Variants of a nanobody against a BrnT family toxin

The target is a bacterial BrnT family toxin: MKFEWDEEKNKTNQIKYGISFDVAREIFDDPFTLSFLDERFNYLEERWISIGQSKNDKIIVVAHLFYNEKGEEIIRIISARKATQKERKAYEKI

The starting nanobody, numbered sequentially like the target, is: EVQLVESGGGLVQPGGSLRLSCAASGFNLGFYDMSWVRQAPGKGLEWVAVIMDSTDPTDYVDSVKGRFTISRDNAKKSLYLQMNSLRAEDTAVYYCARLDEFSTTQSEDAIDVRGQGTLVTVSS

Structure prediction before any mutation:
């Protein structure tokens, strides 16, 4: 599995939400990460919202694409923020 | 400061055309899903069209498919809605909207930022 992102979006995400995409990536090592398919529109690639735990115990919500290219699974990170208190409690109940 | 300013509304006869414009400032337009939503008098918001970031396609509510076209020009920081074959039921205030990056639903909560709107009246 490979990770990618636009570096300019990574910089604006740190300004807006205080989360780098390197930190956001860490939730995909969490075996309890919850992922929800975004079905609002007819996306070309699957678009997901994932919630999981970083290495420093933050619960992070990540908006990302998921697709396969040349037999390799790719996660493209779009945006990331800290979970709200409600989202953290929902995550922790599982 | 993030701002969206709509223009191009007006009075038009059924079967006519209008082109709505939205000037975006304070953010990179190409990095966000953008939408046109509308609100008819006394009704709730209705999603009309979306243009997705990067490689994602456009999508439309069924009632406007084949008649409306959403587009954007990232260099001019502008979003457009070309409306053809207008009908009386298209009468509404039209809003340019930036979508919340973390929503999975088409509720009003999915709108991060919207402008003040531009009125389109389709009447004989």

Every structure and binding effect described here is a computational prediction, not a measurement.

Suppose the starting nanobody acquires E101D: which way does binding move? Probably nowhere. In CDR3, Glu101 forms a salt bridge with the target's Lys9 and hydrogen bonds with its Tyr17 and Ser79. The shorter aspartate keeps Ser79 and pairs with the target's Lys16 instead, apparently an even trade. The start remains our working design.

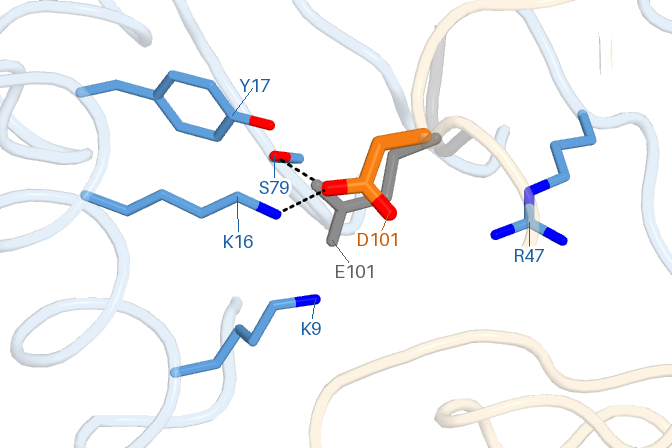
E101D, with the old side chain gray, the new one orange, and target residues including Lys9, Lys16 and Ser79 blue. Throughout, dashed lines are the polar contacts of just the one model drawn; the text follows the consensus of the predictions, so the two can differ.

Is the S54F mutant predicted to be the better binder? Yes, by a wide margin. Ser54 in CDR2 has no steady partner, whereas phenylalanine lies against the target's Leu65, Tyr67 and Arg76, probably burying surface that serine leaves open. We keep the change.

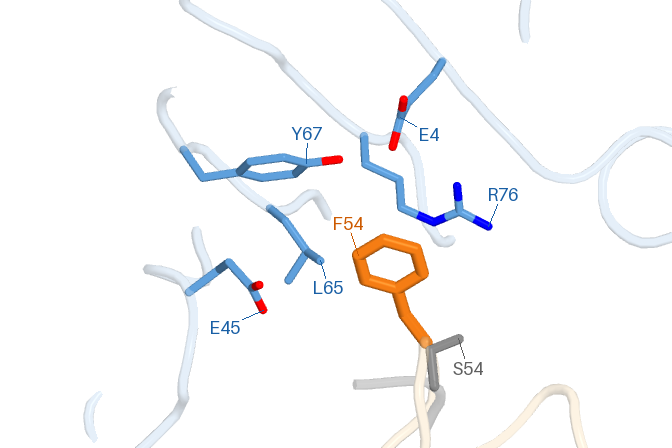
S54F beside the target's Leu65, Tyr67 and Arg76.

Does S103W impair binding? Yes, the predicted loss is large. Ser103 in CDR3 makes a backbone hydrogen bond to the target's Arg40. Tryptophan touches the target's Leu37, Asp38 and Arg40 but loses that bond, suggesting that its bulk displaces the loop. Serine stays.

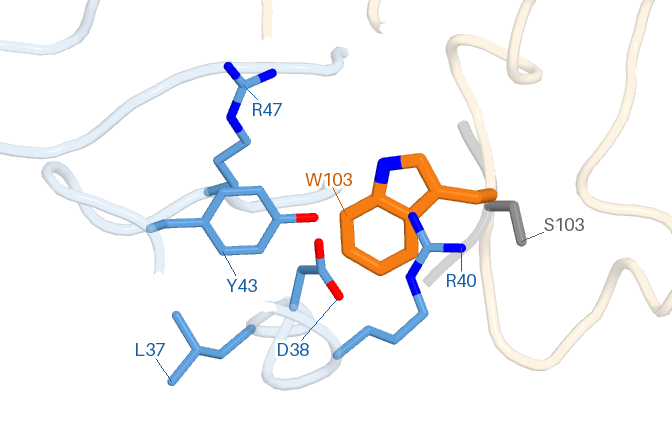
S103W with the target's Leu37, Asp38 and Arg40.

Would the T104E mutant bind more tightly or more loosely than the working design? Far more loosely, by prediction. Thr104 in CDR3 rests against the target's Asp38, which might repel a glutamate. The mutant cannot be placed reliably on the target, so that explanation is tentative. We discard it.

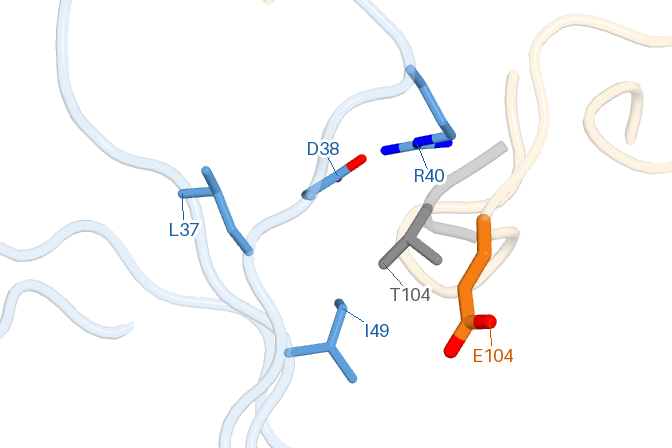
T104E near the target's Asp38 and Ile49.

What is your estimate for S103K: improved, impaired or maintained binding? Likely maintained. Lysine preserves the backbone bond to the target's Arg40, and the binder's Thr104 gains a backbone bond with the target's Glu39. A long, flexible side chain seems tolerable here, but offers no clear advantage, so we retain serine.

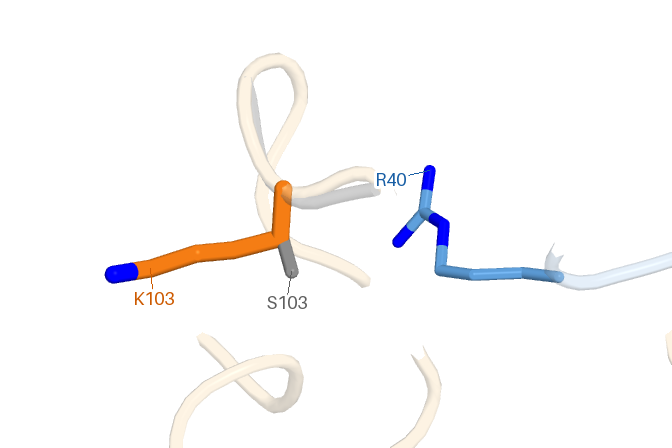
S103K beside the target's Arg40.

Does T104L leave binding intact? Yes, and it is predicted to improve it. Threonine touches only the target's Asp38, while leucine also reaches its Phe36 and Ile49, plausible partners for a hydrophobic side chain. The binder's Asp112 also gains a salt bridge with the target's Lys16. Leu104 joins Phe54 in the working design.

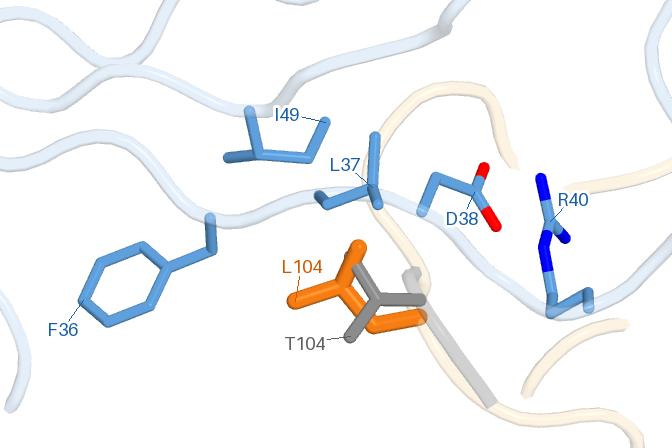
T104L among the target's Phe36, Asp38 and Ile49.

If we now introduce R98T, in which direction does binding go? Downward, most likely. Arg98 in CDR3 sits near the target's Lys16, another positive charge. Threonine removes that pairing and has no steady target contact, while the binder's Asp100 gains a backbone bond to the target's Arg40. These contacts do not explain the loss. Arginine stays.

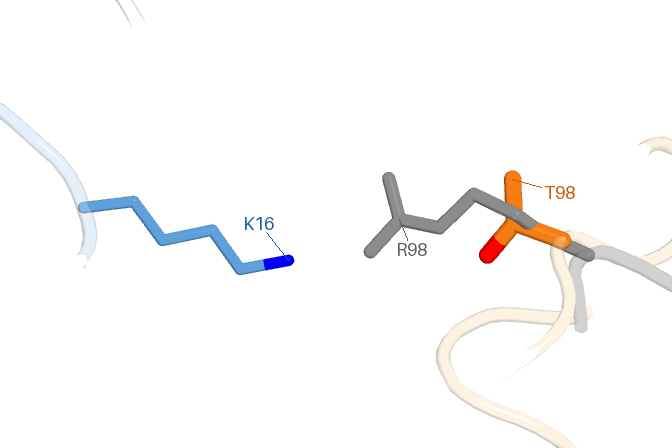
R98T near the target's Lys16.

Should we expect the D59S mutant to bind better? No, it is predicted to be worse. Asp59 in CDR2 contacts the target's Phe41 and Asn42, hydrogen bonding to both backbone and side chain of the latter. Serine hardly reaches either residue, and the binder's Met52 loses contact with that phenylalanine. Serine seems too short, and we keep aspartate.

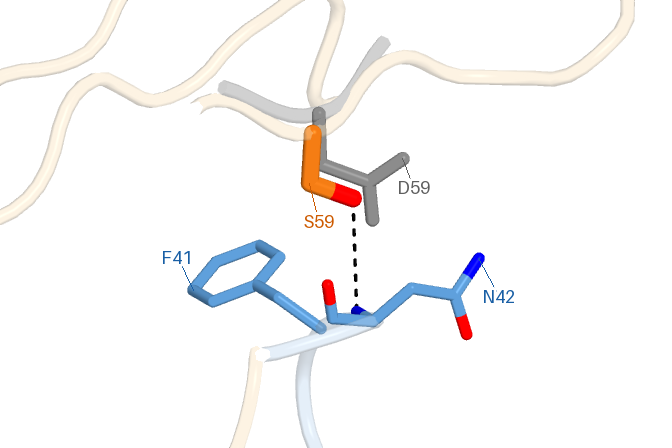
D59S with the target's Phe41 and Asn42.

Does S103G harm binding? Yes, severely, in the prediction. The backbone bond to the target's Arg40 disappears, and the binder's Gln106 comes away from the target's Phe41. Glycine has the backbone atoms to make that bond, so its flexibility may be unsettling the loop. We leave Ser103 in place.

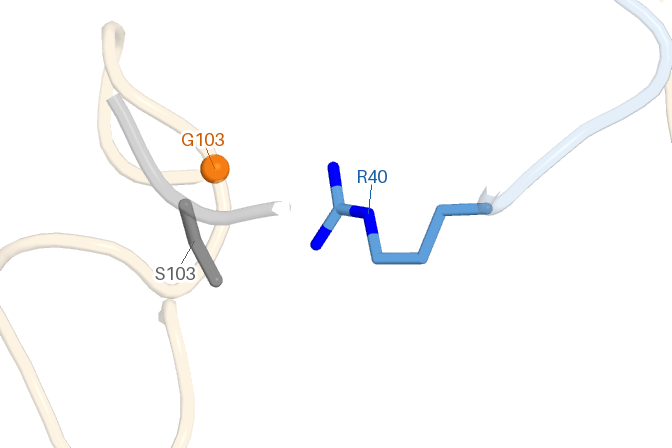
S103G beside the target's Arg40.

Can you tell whether the D53L mutant holds the target more tightly or more loosely? More tightly, as modelled. Asp53 in CDR2 only grazes the target's Arg47 and Ile78, while leucine settles against both. Arginine has a hydrocarbon stem as well as a charged tip, and nonpolar packing seems to count for more at this spot. Although the binder's Phe31 loses a backbone bond to the target's Lys9, Leu53 is carried forward.

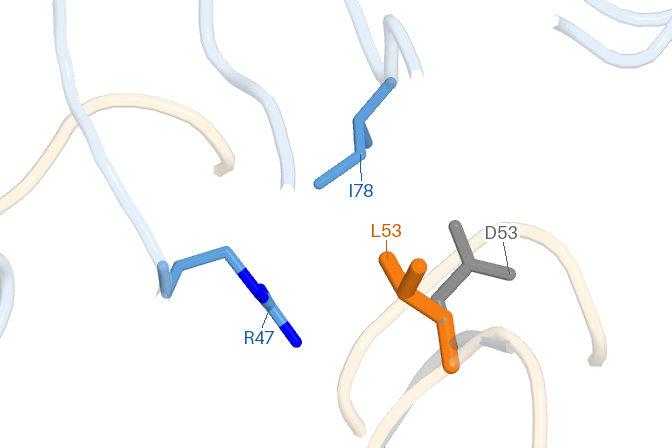
D53L with the target's Arg47 and Ile78.

Would you judge that F102V improves, impairs or maintains binding? It likely impairs it greatly. Phe102 in CDR3 spans the target's Tyr17, Val61, Ala63, Ser79, Ala80 and Arg81. Valine gains a backbone bond to Arg81 but loses Tyr17 and Ala80. Neighboring contacts rearrange too, and the binder's Ser103 loses its bond to the target's Arg40. The ring probably both fills this site and positions the loop, so it stays.

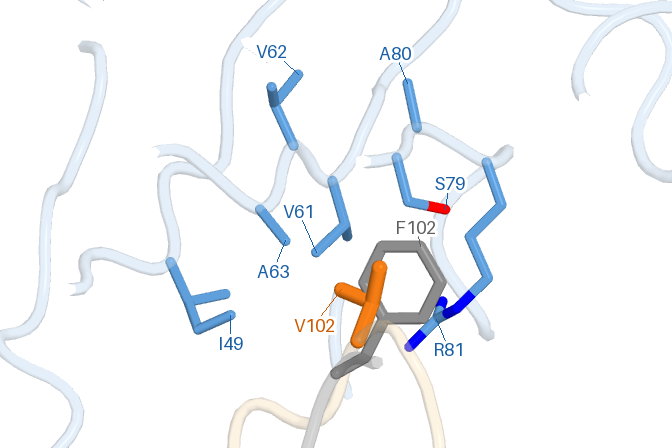
F102V among the target's Val61, Ala63, Ser79, Ala80 and Arg81.

Does binding survive V50T? Yes, it is predicted to be essentially untouched. Val50 in CDR2 lies against the target's Phe41, and so does threonine, whose similar branched shape probably suffices. The working design keeps valine.

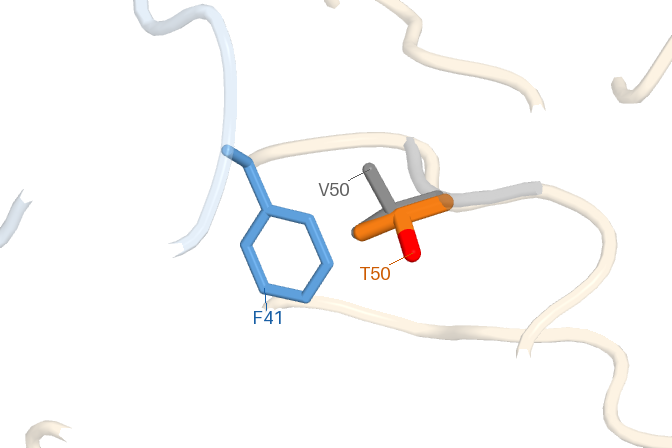
V50T beside the target's Phe41.

Imagine the working design with L104E: does binding rise or fall? Most likely it falls. Glutamate keeps contact with the target's Ile49 but loses its Phe36 and Asp38. New bonds from the binder's Glu101 to the target's Lys16 and Tyr17 do not make up the difference. As with T104E, an acid seems ill suited to a hydrophobic patch bordered by aspartate. Leucine remains.

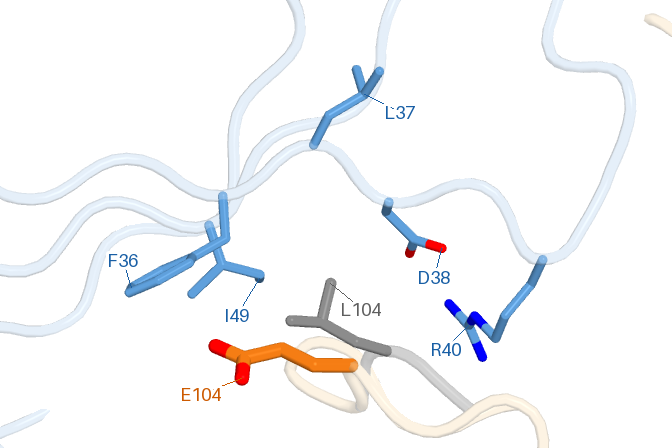
L104E among the target's Phe36, Asp38 and Ile49.

Is the F31R mutant predicted to outdo the working design? No, it comes out worse. Phe31 in CDR1 lies along the target's Asp6, Glu8 and Lys9. Arginine keeps all three and adds a salt bridge to Asp6, while the binder's Leu104 loses the target's Phe36. Perhaps the bridge does not repay the cost of taking charged groups out of water. We keep phenylalanine.

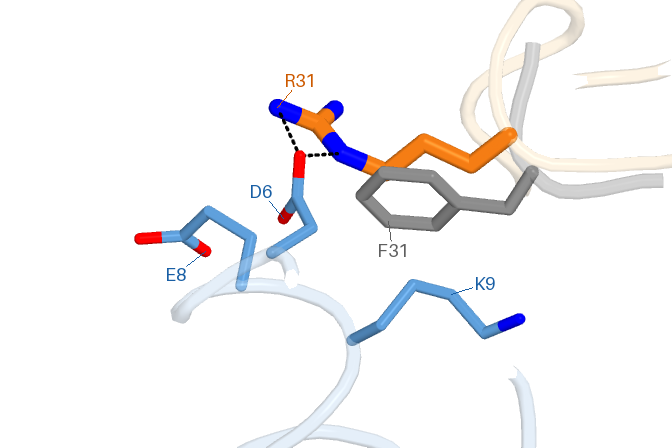
F31R with the target's Asp6, Glu8 and Lys9.

Does F54E weaken binding? No, predicted binding is left intact. Phe54 now touches the target's Glu45, Leu65, Tyr67 and Arg76. Glutamate retains only Leu65 and Arg76, but its salt bridge with the arginine plausibly compensates. Both side chains reach a patch that serine misses. Phe54 stays.

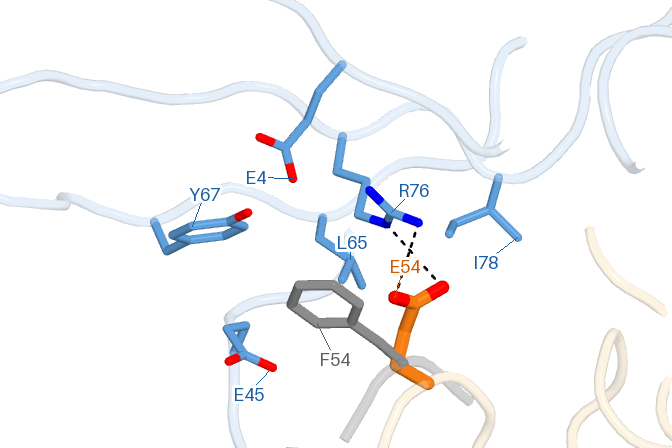
F54E beside the target's Glu45, Leu65, Tyr67 and Arg76.

Would you expect a tighter or a looser grip from E101R? A much looser one is predicted. Arginine lies against the target's Ala63, Ile78 and Ser79, but gives up the hydrogen bond to Ser79 and puts a positive charge beside the target's Lys9. Turning a salt bridge into repulsion is the likely cost, and we reject the change.

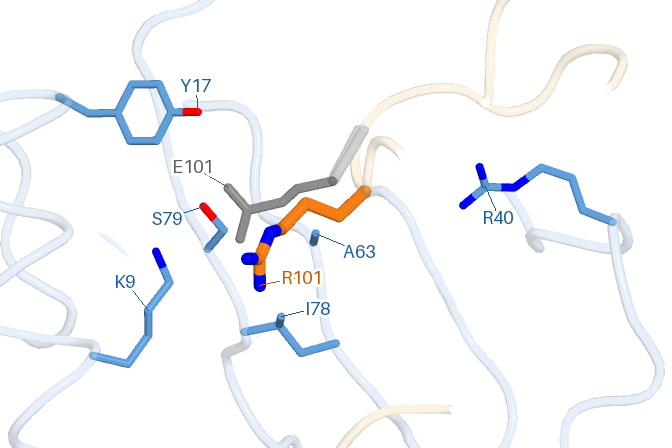
E101R near the target's Lys9, Ala63, Ile78 and Ser79.

How would you rate M52Y: helpful, harmful or neutral? Likely very harmful. In CDR2, both methionine and tyrosine contact the target's Phe41 and Tyr43. With tyrosine, however, the binder's Asp59 and Leu104 lose their packing against the target's Asn42 and Phe36, respectively. A rigid ring may fit poorly where methionine can bend. Met52 is retained.

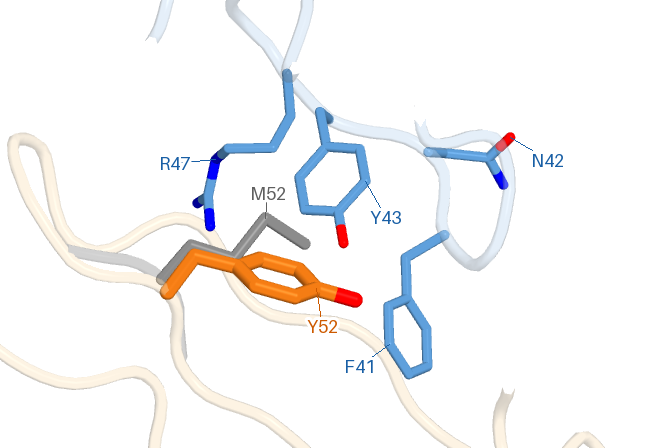
M52Y with the target's Phe41, Asn42 and Tyr43.

Does F31L preserve binding? Yes, the prediction is about the same. Leucine covers the target's Asp6, Glu8 and Lys9, and the binder's Asn28 and Tyr32 pick up contacts on that patch. The binder's Leu104 again loses the target's Phe36, so that loss alone is unlikely to explain the F31R result. Either hydrophobic residue seems to serve, and we stay with Phe31.

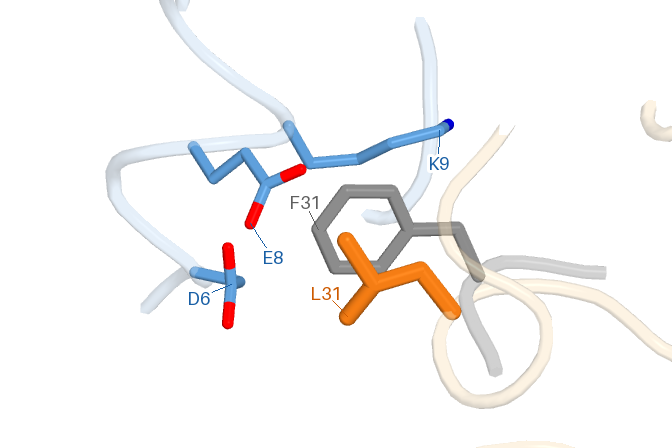
F31L with the target's Asp6, Glu8 and Lys9.

If the working design takes on E101Y, where does binding head? Downward, most likely. Tyrosine rests against the target's Lys9, Ile78 and Ser79 without glutamate's salt bridge or hydrogen bond. The binder's Phe102 also loses the target's Tyr17, and its Leu104 the target's Phe36. Packing apparently cannot replace the acid's polar bonds, so Glu101 stays.

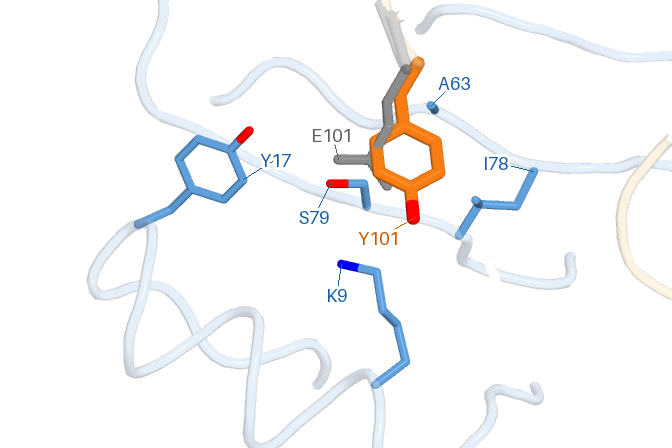
E101Y near the target's Lys9, Tyr17, Ile78 and Ser79.

The best design of the series carries D53L, S54F and T104L, and is predicted, with a confidently modelled interface, to bind far better than the start: EVQLVESGGGLVQPGGSLRLSCAASGFNLGFYDMSWVRQAPGKGLEWVAVIMLFTDPTDYVDSVKGRFTISRDNAKKSLYLQMNSLRAEDTAVYYCARLDEFSLTQSEDAIDVRGQGTLVTVSS

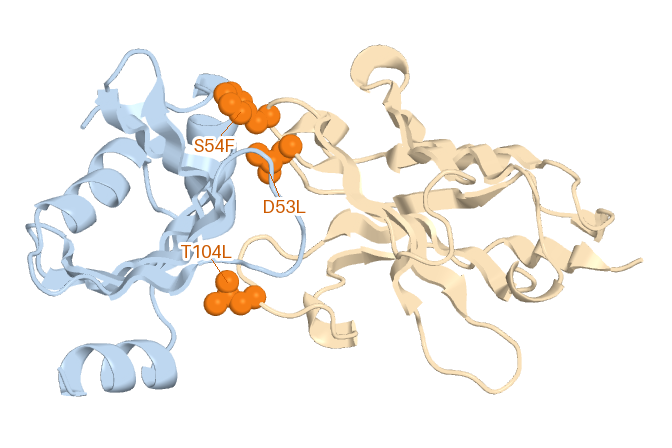
The whole final complex, with the target pale blue, the binder pale orange, and the side chains that differ from the start as orange spheres.

What, then, does this target want? The predictions favor side chains that reach its strands: leucine at binder position 53 against the target's Arg47 and Ile78, leucine at 104 against its Phe36 and Ile49, and phenylalanine or glutamate at 54 against its Leu65 and Arg76. In CDR3 they also favor the ring of Phe102, an acid at 101 facing the target's lysines, and a residue at 103, such as serine or lysine, that preserves the backbone bond to the target's Arg40.

Around the target's loop from Phe41 to Tyr43, they favor a binder with flexible Met52, hydrogen-bonding Asp59, and valine or threonine at 50, while binder position 31 suits phenylalanine or leucine. They argue against giving the binder arginine at 31, tyrosine at 52, serine at 59, arginine or tyrosine at 101, valine at 102, glycine or tryptophan at 103, or glutamate at 104. They also prefer the binder's Arg98 to threonine, despite the like charge nearby.